# Side-chain chemistry at a nanobody interface with structural protein P5

A surface that mixes hydrocarbon with charge poses a chemical problem: a binder must cover the nonpolar groups without stripping water from polar ones that it cannot satisfy. The largely helical site examined here, on structural protein P5 from Gammaproteobacteria, was such a surface.

The target, possibly one domain of P5, had this sequence: MLHKAKQYTNLPRGIRNNNPLNIRENAGTDYQWEGERIKDDDPEFEEFTNPVYGIRAGARVLASYRRRGVVTLGDIIATWAPPTENDTESYINGVAQATGLQPYNTVEPNHYPALIAAMIRHENGIQPYSMELIRTGVALA

The starting nanobody had this sequence: QLQLVESGGGLVQAGGSMRLSCAASRNIISYFMGWHRQAPGKQRELVAKIHDEFIVPADSVKGRFTISRDNTKNTVYLQMNSLKVEDTAVYYCAALLIETDEEYWGQGTQVTVSS

The two are predicted to dock like this:
């Protein structure tokens, strides 16, 4: 098989799925995100036809957190990646350094593009998207 | 500065179709374009957004309404199919430029769906 097929299989799961924030499949509900792939090759995580839609889904989750009062950087990341399953303190520190925010700072919606970029880097080890693409996904949420 | 003018509204029977148009006074490529609606006694709600090739309909209209645009005519469309009485509202075209937070609205066009 060709270079492209081998390179594709070496990409992180979130990047391959166009779901760079690793939104989990919700098998217990009928909810379907805009831009979901019809063929589901990943039963655990959502798959999108374009990363704009995966980023949009992440931004909608952050907006839901804000409606529930989960607003500081530390609380957002601890909710996203609970310490029982993750090295949450390391995640918080990495995101704080990348965004210039402190863990106790309130994250406003205008911080979402930078926050999402930092989370994508943490989740996948790389952040391959332009900020224009990230801002587009956030603006469509 | 940007002017938006909606047209195409009117009376339509339930189950029918209608297309709204929004003519912009200048190029709309950089704008996030959208349709909103406001029914009597209700808050204005998003119907659909479009930017570049990305389209996001509201859940209440997904599968029935399609937003599109023609950049050569500086025009945005809302194709409304399988119309229901609860789709009765004033429909507004909106434009947002995120770099400046500039937000522009049209005057609205009435859509009335009769049973």
């Amino acid at each position: 098989m060709l270079h492209k097929a081998k390179q594709y299989t070496n990409l992180p799961r979130g990047i391959r799925n166009n779901n760079p924030l690793n939104i989990r499949e919700n098998a217990g509900t009928d909810y379907q995100w805009e831009g979901e792939r019809i063929k589901d090759d990943d039963p655990e995580f959502e798959e999108f036809t374009n990363p704009v839609y995966g980023i949009r889904a992440g931004a909608r989750v952050l907006a839901s957190y804000r409606r529930r009062g989960v607003v500081t950087l530390g609380d957002i990341i601890a909710t996203w990646a609970p310490p029982t399953e993750n090295d949450t303190e390391s995640y918080i520190n990495g995101v704080a350094q990348a965004t210039g925010l402190q863990p106790y700072n309130t994250v406003e919606p205008n911080h979402y593009p930078a926050l999402i970029a930092a989370m994508i880097r943490h989740e996948n080890g790389i952040q391959p998207y332009s900020m224009e693409l990230i801002r587009t996904g956030v603006a469509l949420a | 500065q940007l002017q938006l003018v909606e047209s195409g509204g009117g009376l339509v029977q339930a189950g029918g179709s209608m297309r709204l148009s929004c003519a912009a006074s200048r190029n709309i490529i950089s704008y996030f374009m959208g349709w909103h609606r406001q029914a009597p006694g209700k808050q204005r709600e998003l119907v659909a957004k479009i930017h570049d090739e990305f389209i996001v309909p509201a859940d209440s209209v997904k599968g029935r309404f399609t937003i599109s645009r023609d950049n050569t005519k500086n025009t945005v469309y809302l194709q409304m199919n399988s119309l229901k009485v609860e789709d009765t509202a004033v429909y507004y075209c909106a434009a947002l430029l995120i770099e400046t937070d500039e937000e522009y609205w049209g005057q609205g066009t009435q859509v009335t769906v009769s049973s």

Residues were numbered sequentially along each chain, not by an antibody scheme. All structures and outcomes came from computation rather than laboratory measurement. Each round made one or two swaps in the binder and compared the variant with the baseline, the best design up to that point.

## CDR3 and the aromatic contacts

In round 1, Asp101→Met was strongly disfavored by the calculation. This CDR3 aspartate had made no consistent contact with the target, and the variant could not be placed reliably, so the contacts left the loss unexplained.

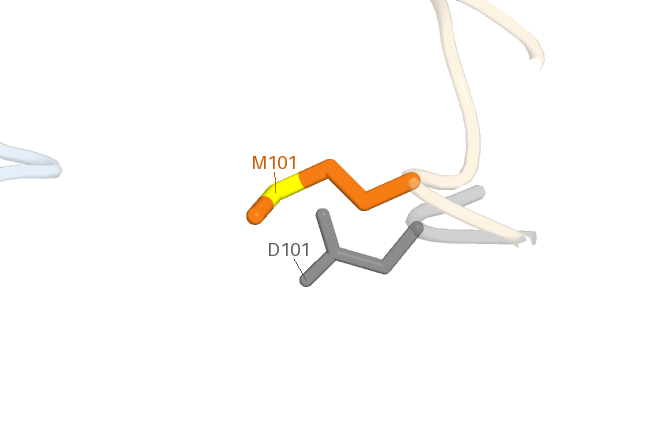
Asp101→Met is overlaid on the baseline pose, with the old side chain gray and the new one orange; target residues, blue in other close-ups, are too distant to be drawn. The close-ups each come from a single predicted structure, whose polar contacts are dashed; the text follows the consensus of the predictions, so the two can differ.

Round 2 tried Ile98→Met, also in CDR3, and was disfavored. The isoleucine had only grazed target Arg135 and Ala139, and with methionine the binding mode became uncertain. Such slight contacts offered little explanation.

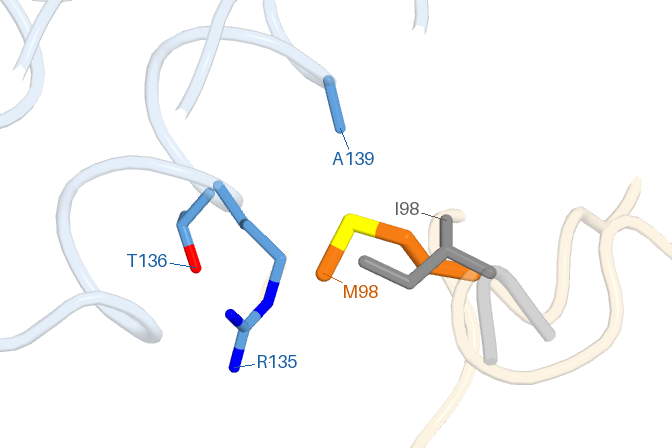
Ile98→Met is shown with target Arg135, Thr136 and Ala139.

Round 3 combined Phe54→Tyr with Glu99→Ser, a pair the calculation strongly disfavored. The CDR2 phenylalanine had nestled among target Asn50, Val52, Tyr53, Thr136 and Leu140, whereas the CDR3 glutamate had no regular partner. No dependable complex emerged. Burying a new hydroxyl may have been costly, but neither swap was tested alone.

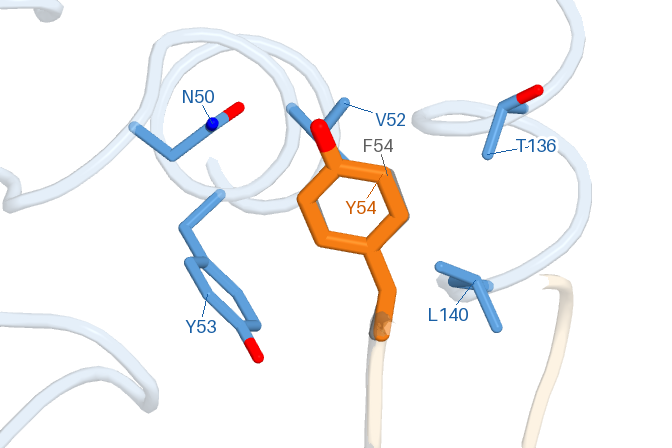
Phe54→Tyr is overlaid on the baseline pose among target Asn50, Val52, Tyr53, Thr136 and Leu140.

## The end of the target's C-terminal helix

Round 4 combined Phe32→Val in CDR1 with Asp52→Glu in CDR2; the pair was favored and entered the baseline. The phenylalanine had rested against target Thr136, Ala139 and Leu140, while valine only brushed the latter two. Neither acid at binder position 52 made a lasting contact. Binder Leu96 now reached target Ala139, and binder Phe54 lost touch with target Thr136. A smaller side chain may have let the helix settle differently, although the credit could not be divided between the swaps.

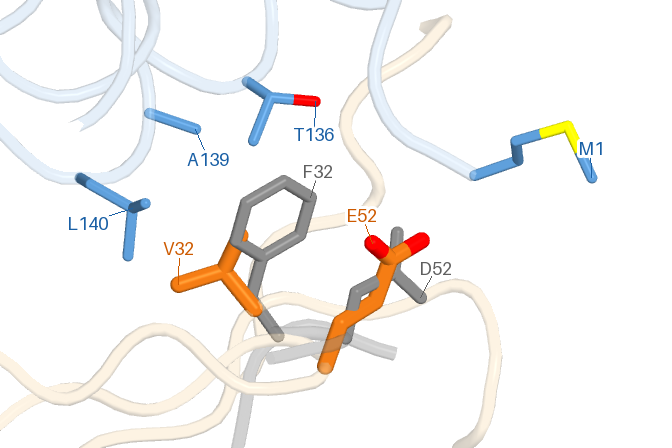
Phe32→Val and Asp52→Glu are shown with target Met1, Thr136, Ala139 and Leu140.

Lys49→Val, in round 5, was heavily disfavored. This CDR2 lysine had hydrogen-bonded to the backbone of target Ala139 and Ala141 while lying against Leu140. Carbonyls at a helix end lack their usual partners and suit an ammonium group. Valine offered neither that group nor the reach, and the variant had no well-defined placement.

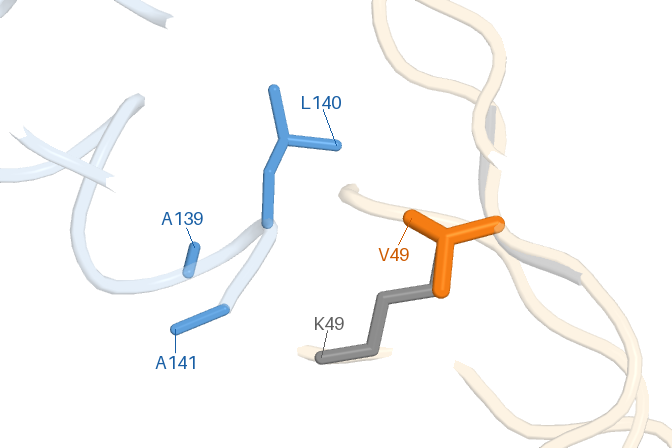
Lys49→Val is overlaid on the baseline pose beside target Ala139, Leu140 and Ala141.

Round 6 tested Lys49→Leu, which the calculation also strongly disfavored. Leucine supplied more hydrocarbon than valine for target Leu140, yet the complex remained uncertain, suggesting that nonpolar bulk could not replace the hydrogen bonds.

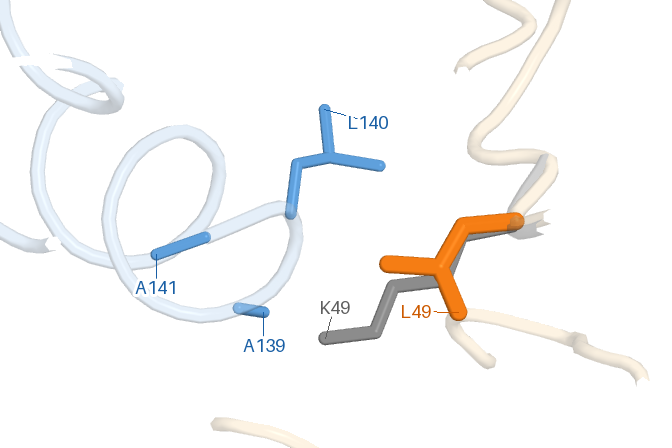
Lys49→Leu is overlaid on the baseline pose beside target Ala139, Leu140 and Ala141.

## The CDR3 and CDR2 flanks

Round 7 returned to Asp101→Met, which this time was favored and carried forward. Where aspartate had merely skimmed target Asn110, the flexible, nonpolar methionine lay against target Pro113, Arg135, Val138 and Ala139. Binder Val32 also closed onto target Leu140, and binder Ile98 gained a backbone hydrogen bond to target Arg135. Only the round 4 swaps distinguished this attempt from round 1, so they presumably brought the patch within reach.

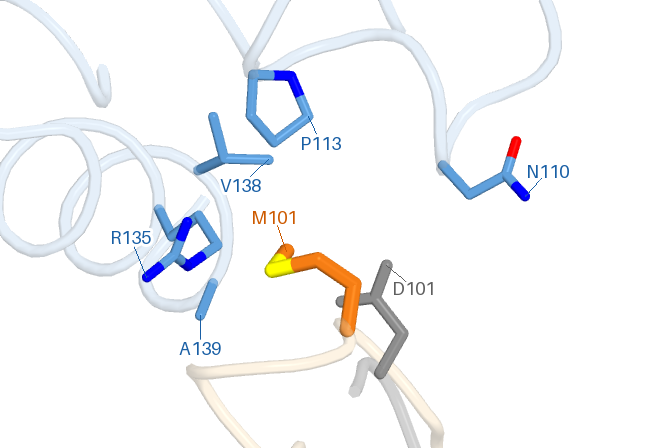
Asp101→Met is shown with target Asn110, Pro113, Arg135, Val138 and Ala139.

In round 8, Val56→Asp in CDR2 was sharply disfavored. Valine had leaned on target Arg56. Although an acid could in principle pair with that arginine, no trustworthy arrangement resulted, perhaps because dehydrating the carboxylate cost more than pairing returned.

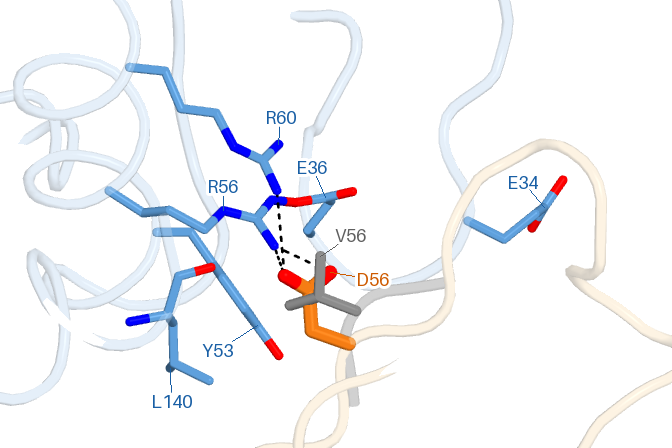
Val56→Asp is shown with target Glu34, Glu36, Tyr53, Arg56, Arg60 and Leu140.

Lys49→Met followed in round 9 and was strongly disfavored. Methionine approximated lysine's shape but could not donate hydrogen bonds to target Ala139 and Ala141. The binder's position was again unresolved, pointing to the ammonium group as the likely requirement.

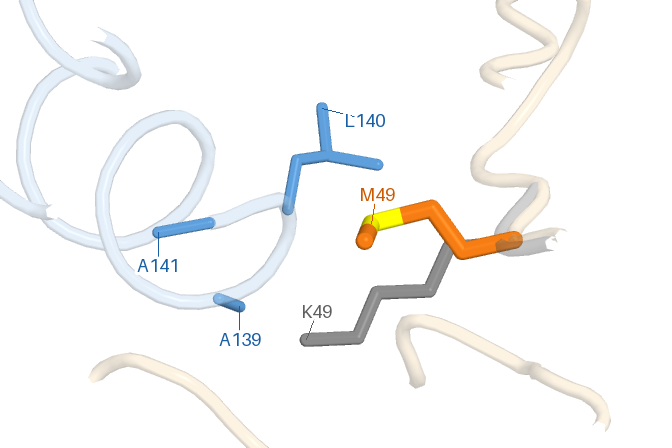
Lys49→Met is overlaid on the baseline pose beside target Ala139, Leu140 and Ala141.

Round 10 introduced Leu96→Gln in CDR3; the calculation favored it, and it joined the baseline. Both side chains sat against target Ala139, so the contacts did not account for the gain. An amide may have better suited a partly solvated position.

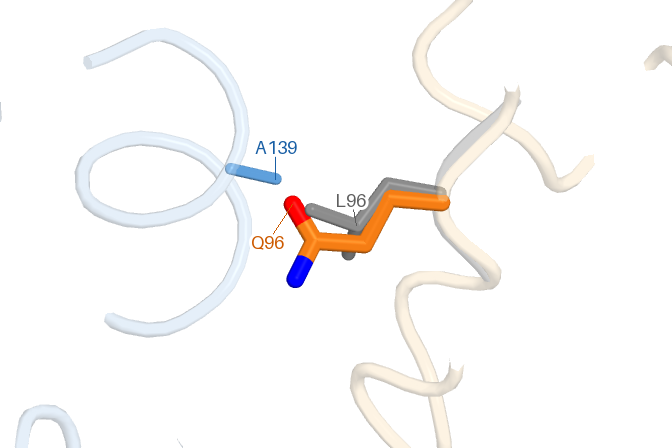
Leu96→Gln is shown with target Ala139.

## The CDR2 face

Lys49→Glu and Phe54→Ser, paired in round 11, were heavily disfavored. The first reversed the charge that had faced the backbone of target Ala139, and the second removed the ring lying against target Asn50, Val52, Tyr53 and Leu140. Either could have explained the absence of a convincing complex.

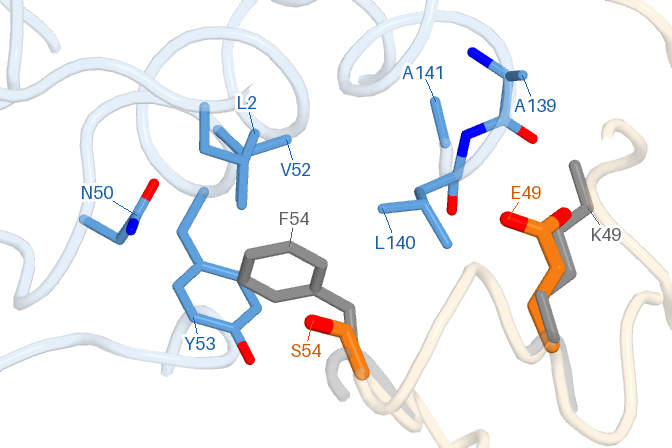
Lys49→Glu and Phe54→Ser are overlaid on the baseline pose near target Asn50, Val52, Tyr53, Ala139, Leu140 and Ala141.

Round 12 joined Phe54→Tyr to Val56→Glu and was strongly disfavored. The ring had occupied its usual niche, and the valine had contacted target Glu34 and Arg56; the variant could not be positioned with confidence. Both swaps added polarity where nonpolar groups had fitted, echoing rounds 3 and 8, but their effects were inseparable.

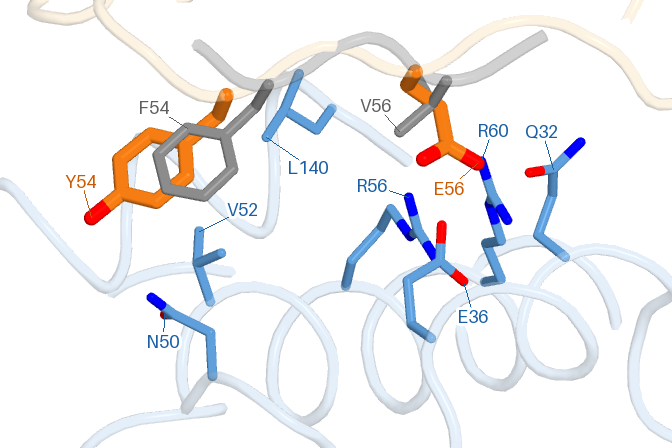
Phe54→Tyr and Val56→Glu are shown with target Gln32, Glu36, Asn50, Val52, Arg56, Arg60 and Leu140.

Pro57→Arg, in round 13, left the calculation essentially indifferent and was not retained. Proline's glancing contact with target Glu34 became a backbone hydrogen bond. Any benefit may have been offset by the loss of proline's rigidity.

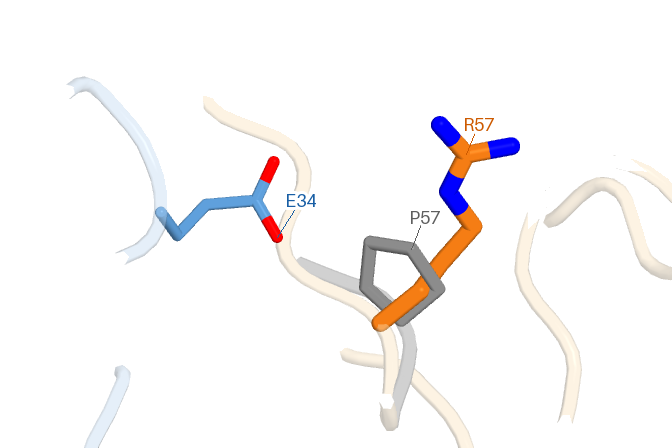
Pro57→Arg is shown with target Glu34.

## Around target Ala139 and Leu140

In round 14, Ile55→Met with Gln96→Arg was disfavored. In CDR2, methionine kept isoleucine's faint contact with target Glu34 and added another with Tyr53. Arginine, like glutamine, lay against target Ala139. These small differences did not reveal which swap was responsible.

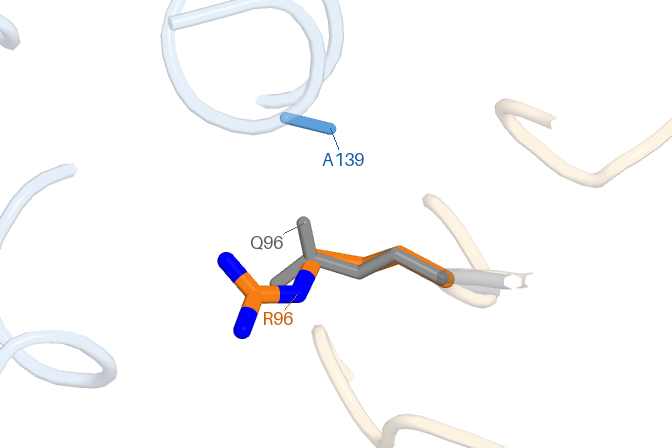
Gln96→Arg is shown with target Ala139.

Round 15 made the swap Val32→Met, which the calculation strongly disfavored. Methionine still met target Ala139 and Leu140, but binder Gln96 left target Ala139, binder Ile98 lost its hydrogen bond to target Arg135, and binder Met101 traded target Pro113 for Asn110. Binder Val56 gained target Leu140, while binder Glu52 approached the like-charged target Glu132. The longer side chain probably shifted the whole fit.

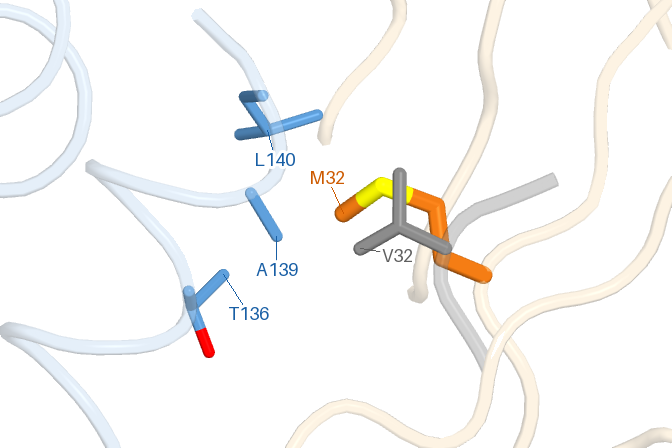
Val32→Met is shown with target Thr136, Ala139 and Leu140.

Glu99→Trp was disfavored in round 16. The glutamate had scarcely reached target Arg135, whereas tryptophan rested on target Glu132, and binder Val56 gained target Leu140. However, binder Ile98 again lost its hydrogen bond and binder Glu52 again neared target Glu132, which may have outweighed the added packing.

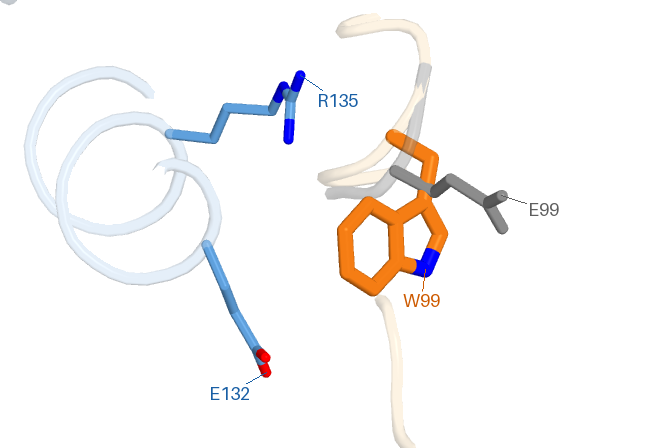
Glu99→Trp is shown with target Glu132 and Arg135.

In round 17, Phe54→Arg was strongly disfavored. The ring had fitted against target Asn50, Val52, Tyr53 and Leu140, and the variant found no reliable placement. That largely nonpolar niche probably accommodated a charge poorly.

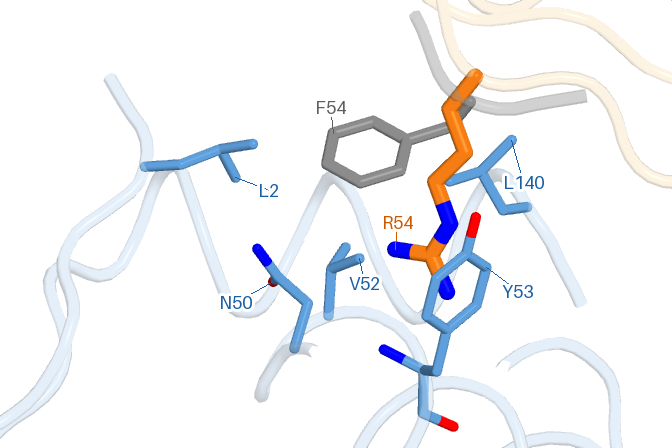
Phe54→Arg is overlaid on the baseline pose among target Leu2, Asn50, Val52, Tyr53 and Leu140.

## The interface as a whole

The best design was that of round 10, carrying Phe32→Val, Asp52→Glu, Leu96→Gln and Asp101→Met. The calculation strongly favored it over the start, although its interface was predicted with only moderate confidence.

Its sequence was: QLQLVESGGGLVQAGGSMRLSCAASRNIISYVMGWHRQAPGKQRELVAKIHEEFIVPADSVKGRFTISRDNTKNTVYLQMNSLKVEDTAVYYCAAQLIETMEEYWGQGTQVTVSS

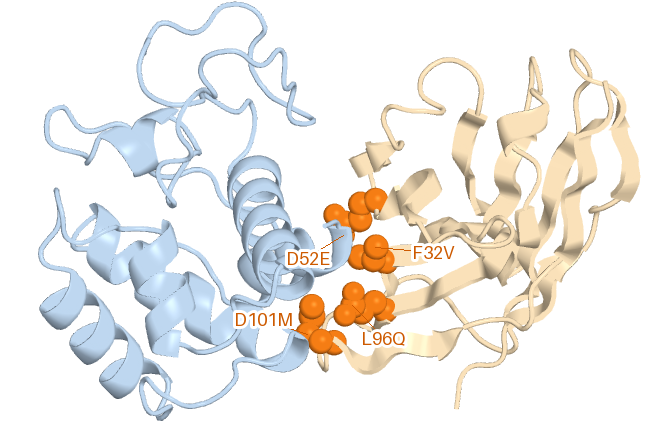
The final complex is shown with the target pale blue, the binder pale orange and the side chains that differ from the start as orange spheres.

The predictions favored a binder that held the end of the target's C-terminal helix between CDR2 and CDR3. In CDR2, they preferred Lys49 for hydrogen bonding to the target backbone, Phe54 for the niche beside target Tyr53 and Leu140, and valine at position 56 against target Glu34 and Arg56. Framework Lys62 added a salt bridge to target Glu34 but was never varied. In CDR3, they preferred a neutral, polar Gln96, Ile98 against target Arg135, and a nonpolar Met101, which helped only once binder Val32 and Glu52 were present.

The predictions argued against nonpolar replacements for binder Lys49, charge at position 54, an acid at 56, methionine in place of the compact Val32, and tryptophan at 99. Hydroxyl side chains at 54 and arginine at 96 were also suspect, although they were tested only alongside other swaps.